# A Three-Helix Minibinder on a Hemerythrin-like Domain

The target is a hemerythrin-like domain-containing protein from Capnocytophaga, a member of a family whose domains are typically helical bundles. The binder is a 69-residue minibinder. Both chains are numbered sequentially.

Target sequence: MFSDTKTNIQTDKFNTVHELVECINDYWYEYISEGFNFLKKEIHFIADFFPFIELGVLPFSITEYVQKQLSYLELTYNDFEIKATTLKKDFFANLSKYRGHIDEKTREQHLVNLLLCFFSNHLESEESIIYYVLDDLLFFKVPEEFIIEKLHQYFAEIIHIIDHKE

Starting design: MERLTSDEAKREARQVADDAIENWSDNDNFVDALDALLDIWERSDDLSDEAINFLFEAAMMVRKHERRR

Structure prediction before any mutation:
Amino acid sequence: MFSDTKTNIQTDKFNTVHELVECINDYWYEYISEGFNFLKKEIHFIADFFPFIELGVLPFSITEYVQKQLSYLELTYNDFEIKATTLKKDFFANLSKYRGHIDEKTREQHLVNLLLCFFSNHLESEESIIYYVLDDLLFFKVPEEFIIEKLHQYFAEIIHIIDHKE
Amino acid sequence: MERLTSDEAKREARQVADDAIENWSDNDNFVDALDALLDIWERSDDLSDEAINFLFEAAMMVRKHERRR
């Protein structure tokens, strides 16, 4: 639920949500050792935007996939990896079956792009997946203030370090 | 029709991603790359989990390149 009052979410050094996301991405490598705990934050971050996004635009159900992925985050990483890979396999099979429908429609393609990031199950990355979903979120008209709020909610530790490193 | 092995699928997926990145144009290169990766999926049977993840990562490589342009 959104705050009842707009808060002034400030990034002391940044003019745009793009600059904040790029800066978080630049420092992401220093936190990769948090492993699965950090991946959970990234996946939950993306999931908080689904109320802004019409998931029914695809010709197959996404809701069950989303709920399964989120439930798998409660497992150990090894169990998560196995189940998320099976889910990813099922998602790919549906994309293949309906690819002509998807390839012709910009809205569906933006949703597919977002979901490719959401179904991540790999811990070792030099870049955060939040960097790559930003334009999809903006396409769906997610307010920049809400994106900034969620960045602070999930990645406060990184933002705090960025604010104090210079 | 010959089915791709996991190693052949990974090799073709790498080539799809490399081609999309090297020959980037104003056209929607990610859409074309994704379609090619899904074609590899259709021509393959019993892909290992590692190969499935590799196909997914190939799509992400092209997506990351598109974002950085």

Every structure here is a computed model, and every effect described is a shift in a structure prediction model's interface score, not a laboratory measurement.

In its modelled pose, the starting design laid helices 2 and 3 against the target, while helix 1 made no listed contact. Along helix 2, L38 and W41 covered the target's F92 and its neighbours, while D35, D39 and E42 all paired with the target's R99. On helix 3, L55 and F56 approached F92 from the other side, and F56 and M60 reached the target's L116. Further along, R63, K64 and R67 met a patch built from the target's N113, Y132, D135 and D136. The interface therefore had a greasy middle, a basic spot at R99 and an acidic, aromatic end.

## The greasy middle around F92

The first design carried one swap, L38R. L38 sits mid-helix 2, where its side chain packed against the target's F92, L95, S96 and R99. Predicted binding was strongly reduced, and the model no longer placed the binder with confidence, so the contacts of R38 cannot be described. A likely reason is charge: arginine brought a positive group to a hydrophobic spot that also holds the target's own R99. The starting design remained the working design.

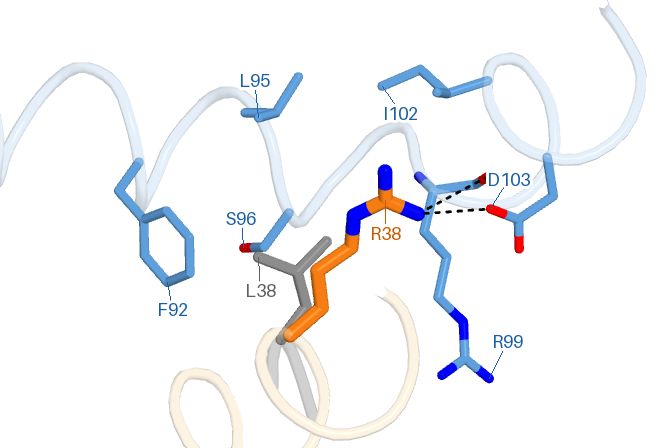
L38R on helix 2, with the old side chain in gray, the new one in orange and the target's F92, L95, S96 and R99 among the residues in blue. Each close-up shows one of several predicted models, with close polar atoms joined by dashes; only those that persist from model to model count as bonds in the text.

The next design paired L38M with F56W. F56, on helix 3, packed on the target's K88, F92 and L116, so the two swaps altered both helices where they meet F92. The design underperformed by a wide margin in silico, again without a trustworthy pose. Both replacements were still hydrophobic, so lost greasiness is a poor explanation; a changed fit in a closely packed region is more plausible. The share owed to each swap is unknown, and neither was kept.

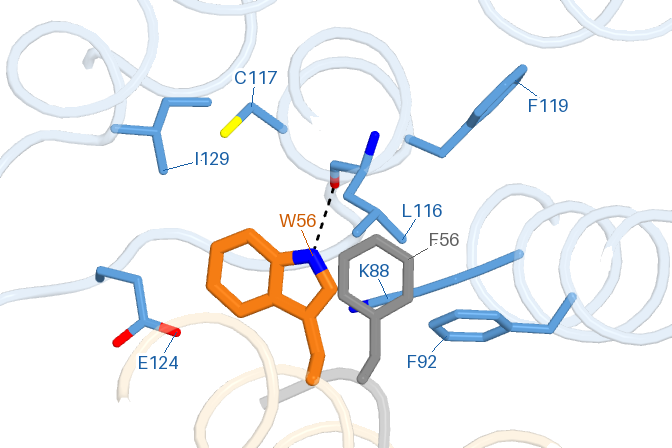
F56W on helix 3, shown with the target's K88, F92, L116 and F119 among its neighbours.

## The far end of helix 3, around Y132

R63Y came next. R63 lies toward the end of helix 3, where it packed on the target's N113 and formed a salt bridge with D136. This design outperformed the working design in silico and replaced it, so Y63 was carried forward. The tyrosine still packed on N113 and added C117 and Y132, while its side chain hydrogen-bonded to D136 and to the backbone of Y132. The probable advantage is that one aromatic, polar-tipped side chain could serve both the greasy and the polar neighbours.

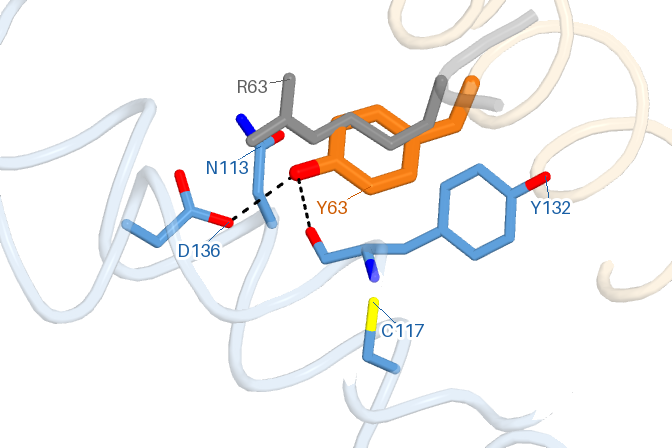
R63Y on helix 3, shown with the target's N113, C117, Y132 and D136.

One turn further along, R67 packed on the target's Y132 and, in the new working design, made a salt bridge with D136. The swap R67A removed that charge. Predicted binding was essentially unchanged, and R67 stayed. A67 still rested against Y132. The tyrosine at 63 kept its hydrogen bond to D136, which may be why losing the salt bridge cost so little.

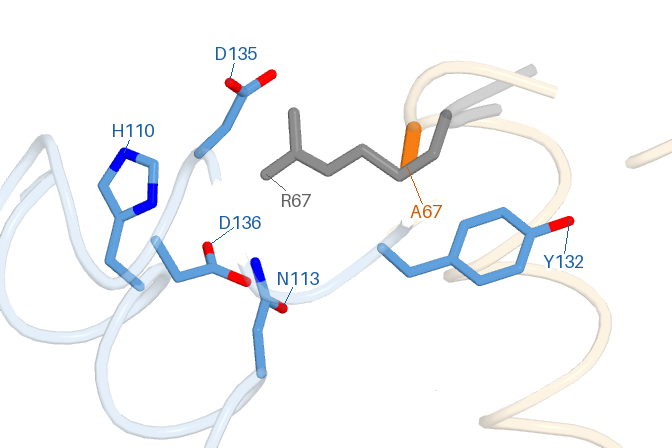
R67A near the end of helix 3, shown with the target's Y132, D135 and D136 among its neighbours.

## The outer face of helix 2 and the polar positions of helix 3

F30T and D39Y were then tried together. F30, at the start of helix 2, packed on the target's L116, and D39, two turns on, only grazed R99. Predicted binding was reduced, and the working design stood. T30 made no more than faint contact with the target's Q109 and N113, whereas Y39 did pack on R99. Elsewhere, E42 lost its contacts with S96, including a hydrogen bond. Threonine's smaller, more polar side chain probably gave up hydrophobic contact at L116, but the pair cannot be separated.

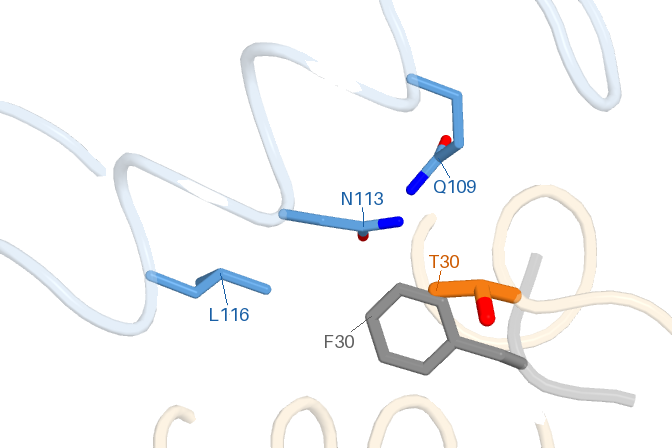
F30T at the start of helix 2, shown with the target's Q109, N113 and L116.

Another double swap, N53Q with Y63Q, changed two positions on helix 3. N53 hydrogen-bonded to the target's T85 and K88, and Y63 held the contacts it had gained around Y132. The design underperformed in silico, and both original residues were retained. Q53 kept K88, exchanged T85 for a hydrogen bond to S120 and packed on H122. Q63 touched only N113. Glutamine has no aromatic ring, which plausibly weakened the hold on C117 and Y132, though N53Q may also have contributed.

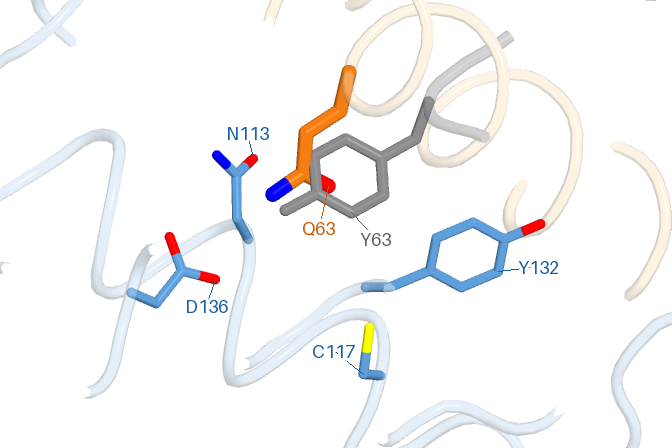
Y63Q on helix 3, shown with the target's N113, C117, Y132 and D136.

## F92 again, and the start of helix 3

L55R returned to the greasy middle. L55 sits on helix 3 with its side chain against the target's F92. Predicted binding fell sharply, and no reliable placement of R55 emerged, so the working design was untouched. As with L38R, the likely trouble was a charged group forced into a hydrophobic contact.

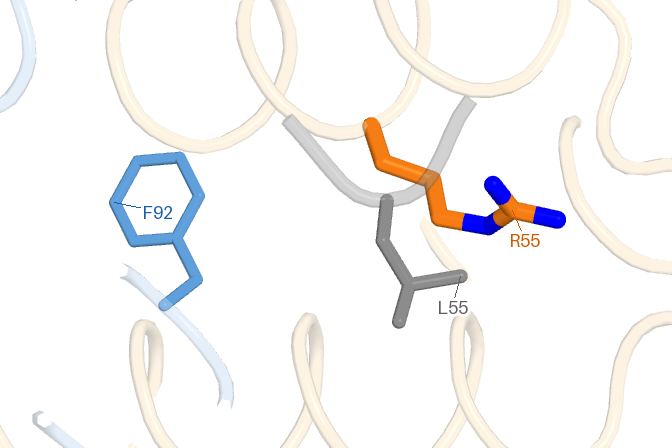
L55R on helix 3, shown with the target's F92.

The following design combined L38A and D49P. L38 was packing on the target's F92, L95 and R99; D49, near the start of helix 3, touched T85 and made a salt bridge with K89. The pair was expected to hurt badly, and the binder's position became uncertain, leaving no new contacts to report. Alanine offers far less hydrophobic surface than leucine, and proline has no charge to offer K89. Either loss could matter, and this design does not divide them. Neither swap was kept.

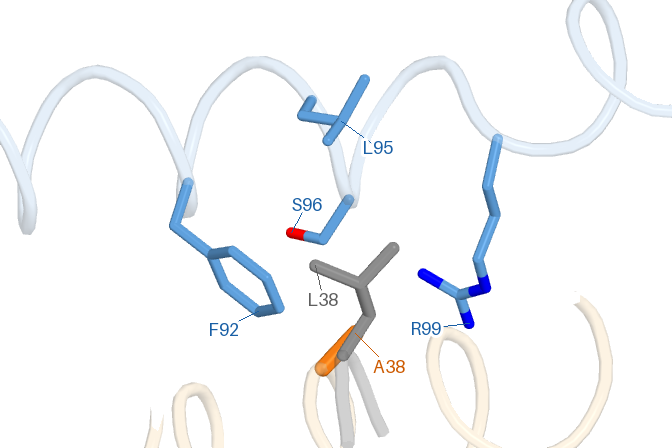
L38A on helix 2, shown with the target's F92, L95, S96 and R99.

## R99 and the loop beside K89

D35S was paired with L47V. D35, on helix 2, held the target's R99 through both a backbone hydrogen bond and a salt bridge; L47, in the loop between helices 2 and 3, made only slight contact with K89. This design outperformed its predecessor in silico, and both swaps entered the working design. S35 kept the backbone hydrogen bond and added one from its side chain, while the backbone of V47 hydrogen-bonded to K89. D39 also regained its salt bridge with R99. In the starting design D35 had lain near the target's D103, so removing a negative charge may have eased repulsion, but the benefit belongs to the pair.

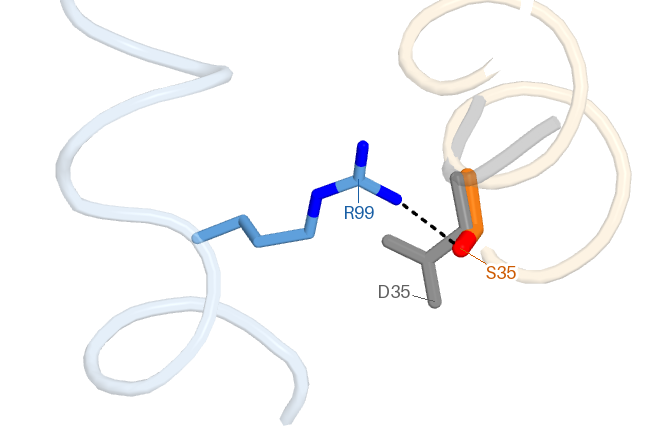
D35S on helix 2, shown with the target's R99.

## F56 and D49 on helix 3

F56H tested a polar ring in the middle of helix 3. By now F56 packed on the target's K88, F92, L116, F119 and S120. Predicted binding was about the same, and phenylalanine was retained. H56 touched fewer hydrophobic residues, but it hydrogen-bonded to K88 and to the backbone of L116. Those polar contacts plausibly offset the greasy ones it gave up.

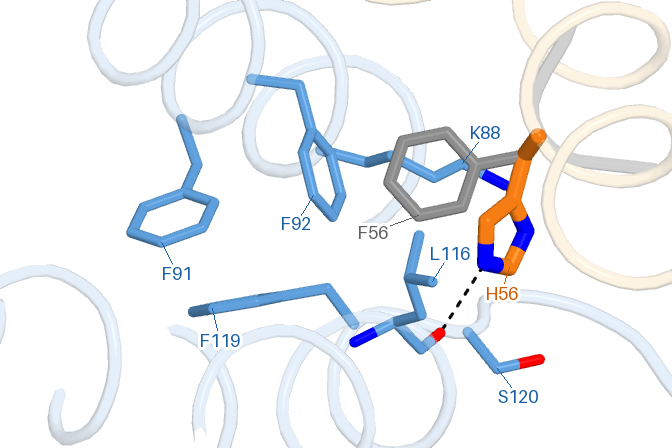
F56H on helix 3, shown with the target's K88, F92, L116, F119 and S120 among its neighbours.

D49N exchanged a charged side chain for a neutral one of nearly the same size. D49 was packing on the target's T85 and bridging to K89. Predicted binding was greatly reduced, and D49 stayed. N49 still touched T85 but no longer reached K89, and M60 and R68 lost contacts with S120 and Y132. The missing salt bridge may have contributed, yet these changes look too small to account for so large a drop.

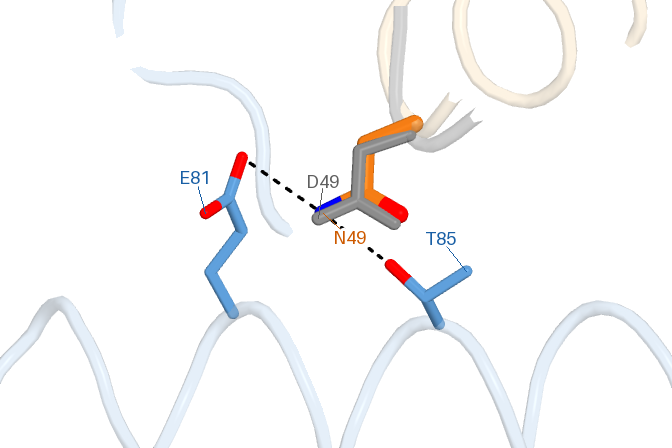
D49N near the start of helix 3, with the old binder laid onto the new pose and the target's E81 and T85 drawn.

F56Y put a hydroxyl on the ring that packed against the target's K88, F92, L116, F119 and S120. The design underperformed heavily in silico, with no dependable pose, and F56 was kept. Tyrosine is slightly larger than phenylalanine, so crowding is one possibility. It would fit with the smaller histidine being tolerated here, but there are no reliable contacts to confirm it.

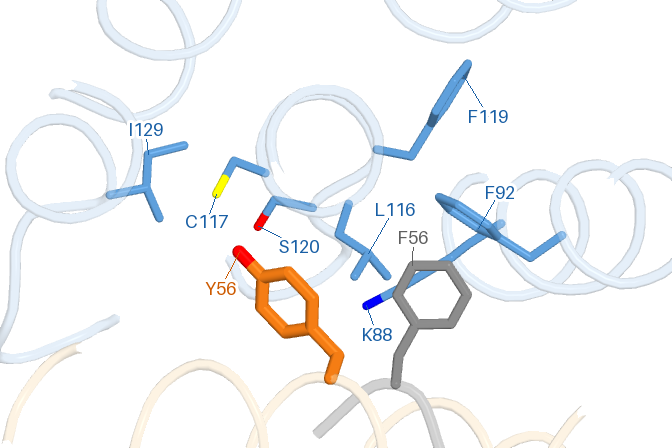
F56Y on helix 3, shown with the target's K88, F92, L116, F119 and S120 among its neighbours.

## K64 beside S125 and Y132

K64R was a swap between two positively charged residues. K64, late in helix 3, hydrogen-bonded to the target's S125 and packed on Y132. Predicted binding dropped steeply, and lysine remained. R64 still packed on Y132 but lost S125, while nearby M60, Y63 and R67 each lost a contact. Since the charge was conserved, arginine's different size and shape are the likelier cause, although the contacts only partly explain the scale of the loss.

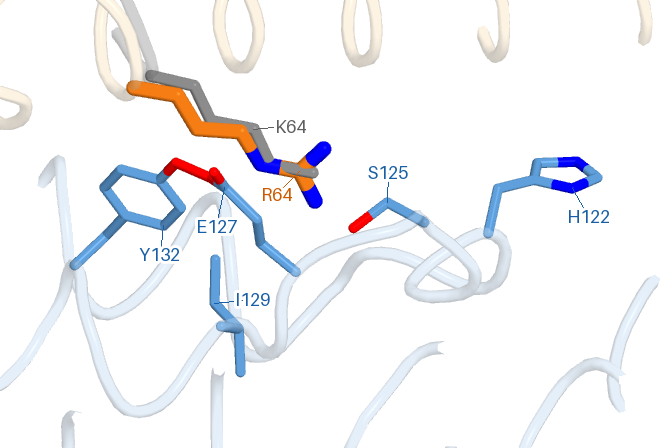
K64R on helix 3, shown with the target's S125, E127 and Y132 among its neighbours.

## The two sides of the K89 and F92 surface

I52M was combined with F56H, the histidine swap already seen alone. I52, in the first half of helix 3, packed on the target's K88, K89 and F92; F56 held its hydrophobic contacts beside it. Predicted binding was reduced, and neither swap was adopted. M52 touched the same three residues as isoleucine, and H56 again hydrogen-bonded to K88 and the L116 backbone, but L55 lost F92 and M60 lost S120. Because F56H alone had made little difference in this same working design, suspicion falls on I52M or on the combination. Methionine's greater flexibility may be a poorer match for this surface.

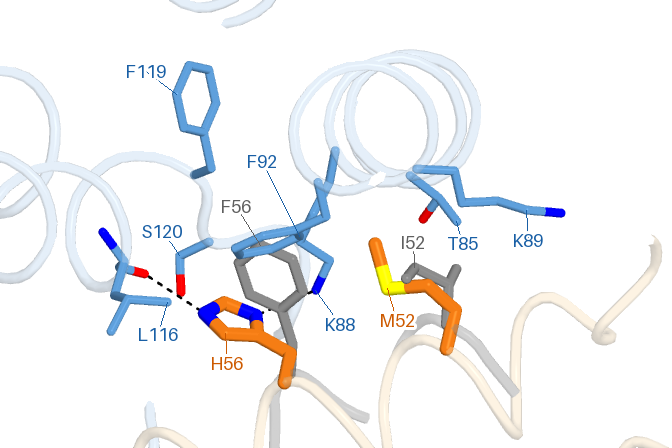
I52M and F56H on helix 3, shown with the target's K88, K89, F92 and L116 among the residues drawn.

W41F changed the facing side, on helix 2, where W41 packed on the target's K89, F92 and A93. This design outperformed the working design in silico and took its place, carrying F41 forward. F41 kept F92 and A93 but let go of K89. The contact list alone does not explain a gain; a smaller aromatic ring may simply have fitted with less crowding.

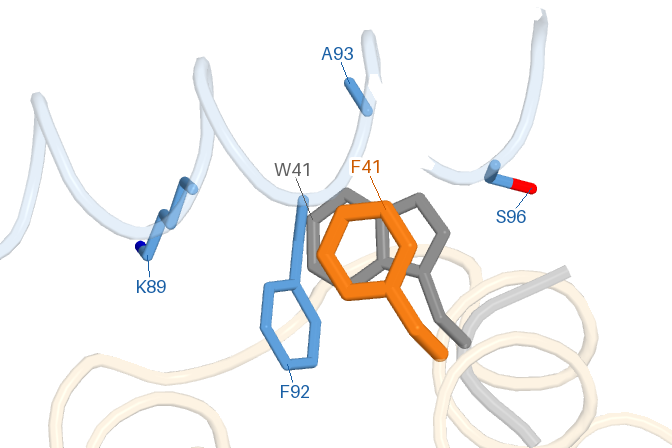
W41F on helix 2, shown with the target's K89, F92, A93 and S96.

D49N was then repeated, now alongside F41. D49 was again packing on the target's T85 and bridging to K89. This time predicted binding was unchanged, and the aspartate was left in place. N49 kept T85 and hydrogen-bonded to K89, a contact missing when the same swap was made beside W41. Retaining a polar link to K89 may be why it was tolerated here.

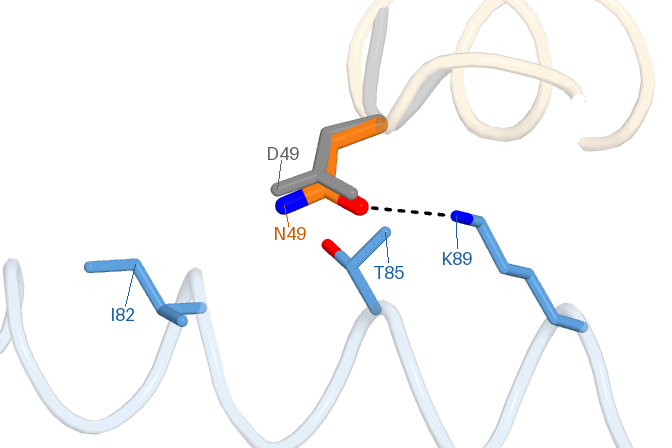
D49N near the start of helix 3, shown with the target's I82, T85 and K89.

## The loop before helix 2

N29F placed a large hydrophobic residue in the loop before helix 2, where N29 had no steady contact with the target. Predicted binding showed no meaningful change, and N29 was retained. F29 found no lasting contact either, which probably explains the flat result.

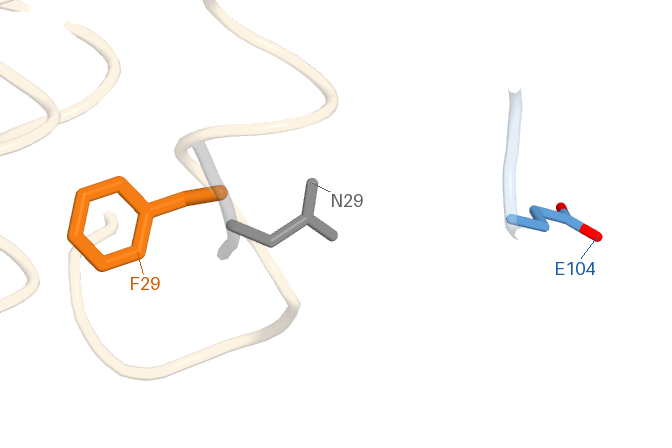
N29F in the loop before helix 2, shown with the target's E104.

## The best design and what this target wants

The best design was the one that added W41F to R63Y, D35S and L47V. Its predicted binding was far better than that of the starting design, and its modelled pose was confident.

Best design: MERLTSDEAKREARQVADDAIENWSDNDNFVDALSALLDIFERSDDVSDEAINFLFEAAMMVYKHERRR

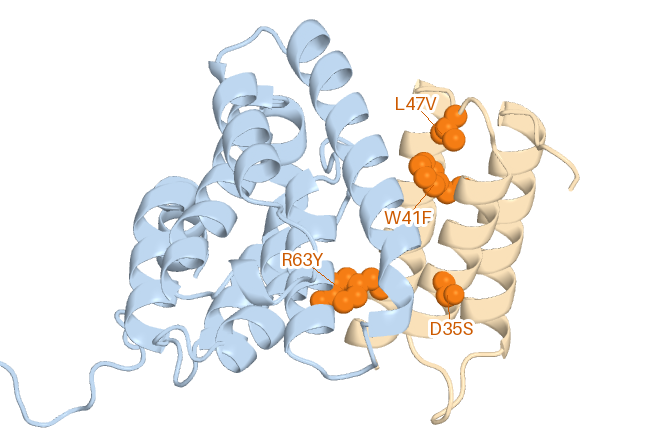
The whole final complex, with the target in pale blue, the binder in pale orange and the side chains that differ from the starting design as orange spheres.

The predictions favor a hydrophobic centre on the target's F92 and L116. L38 and L55 should stay greasy: arginine was costly at each, and the methionine and alanine designs at 38 also did badly, though each carried a second swap. At 41 a phenylalanine was preferred to tryptophan. Position 56 accepted phenylalanine or histidine but not tyrosine, so aromatic character alone is not enough. I52 and F30 are best left hydrophobic, with less certainty, because their replacements were tested only in pairs.

Around this centre, the predictions favor polar partners matched to the target. R99 is served by D39 and E42, with serine at 35 as a neutral hydrogen-bonding neighbour, credited only together with L47V. K89 appears to want a polar or acidic partner at 49, where asparagine's effect depended on the rest of the design. Near Y132 and D136, tyrosine at 63 stands out, and lysine at 64 is strongly preferred to arginine. The charge at 67 looks dispensable, and filling position 29 brings no expected benefit.

What to avoid, on this evidence, is a charge buried against F92, added bulk at 56, and the assumption that a conservative swap is a safe one.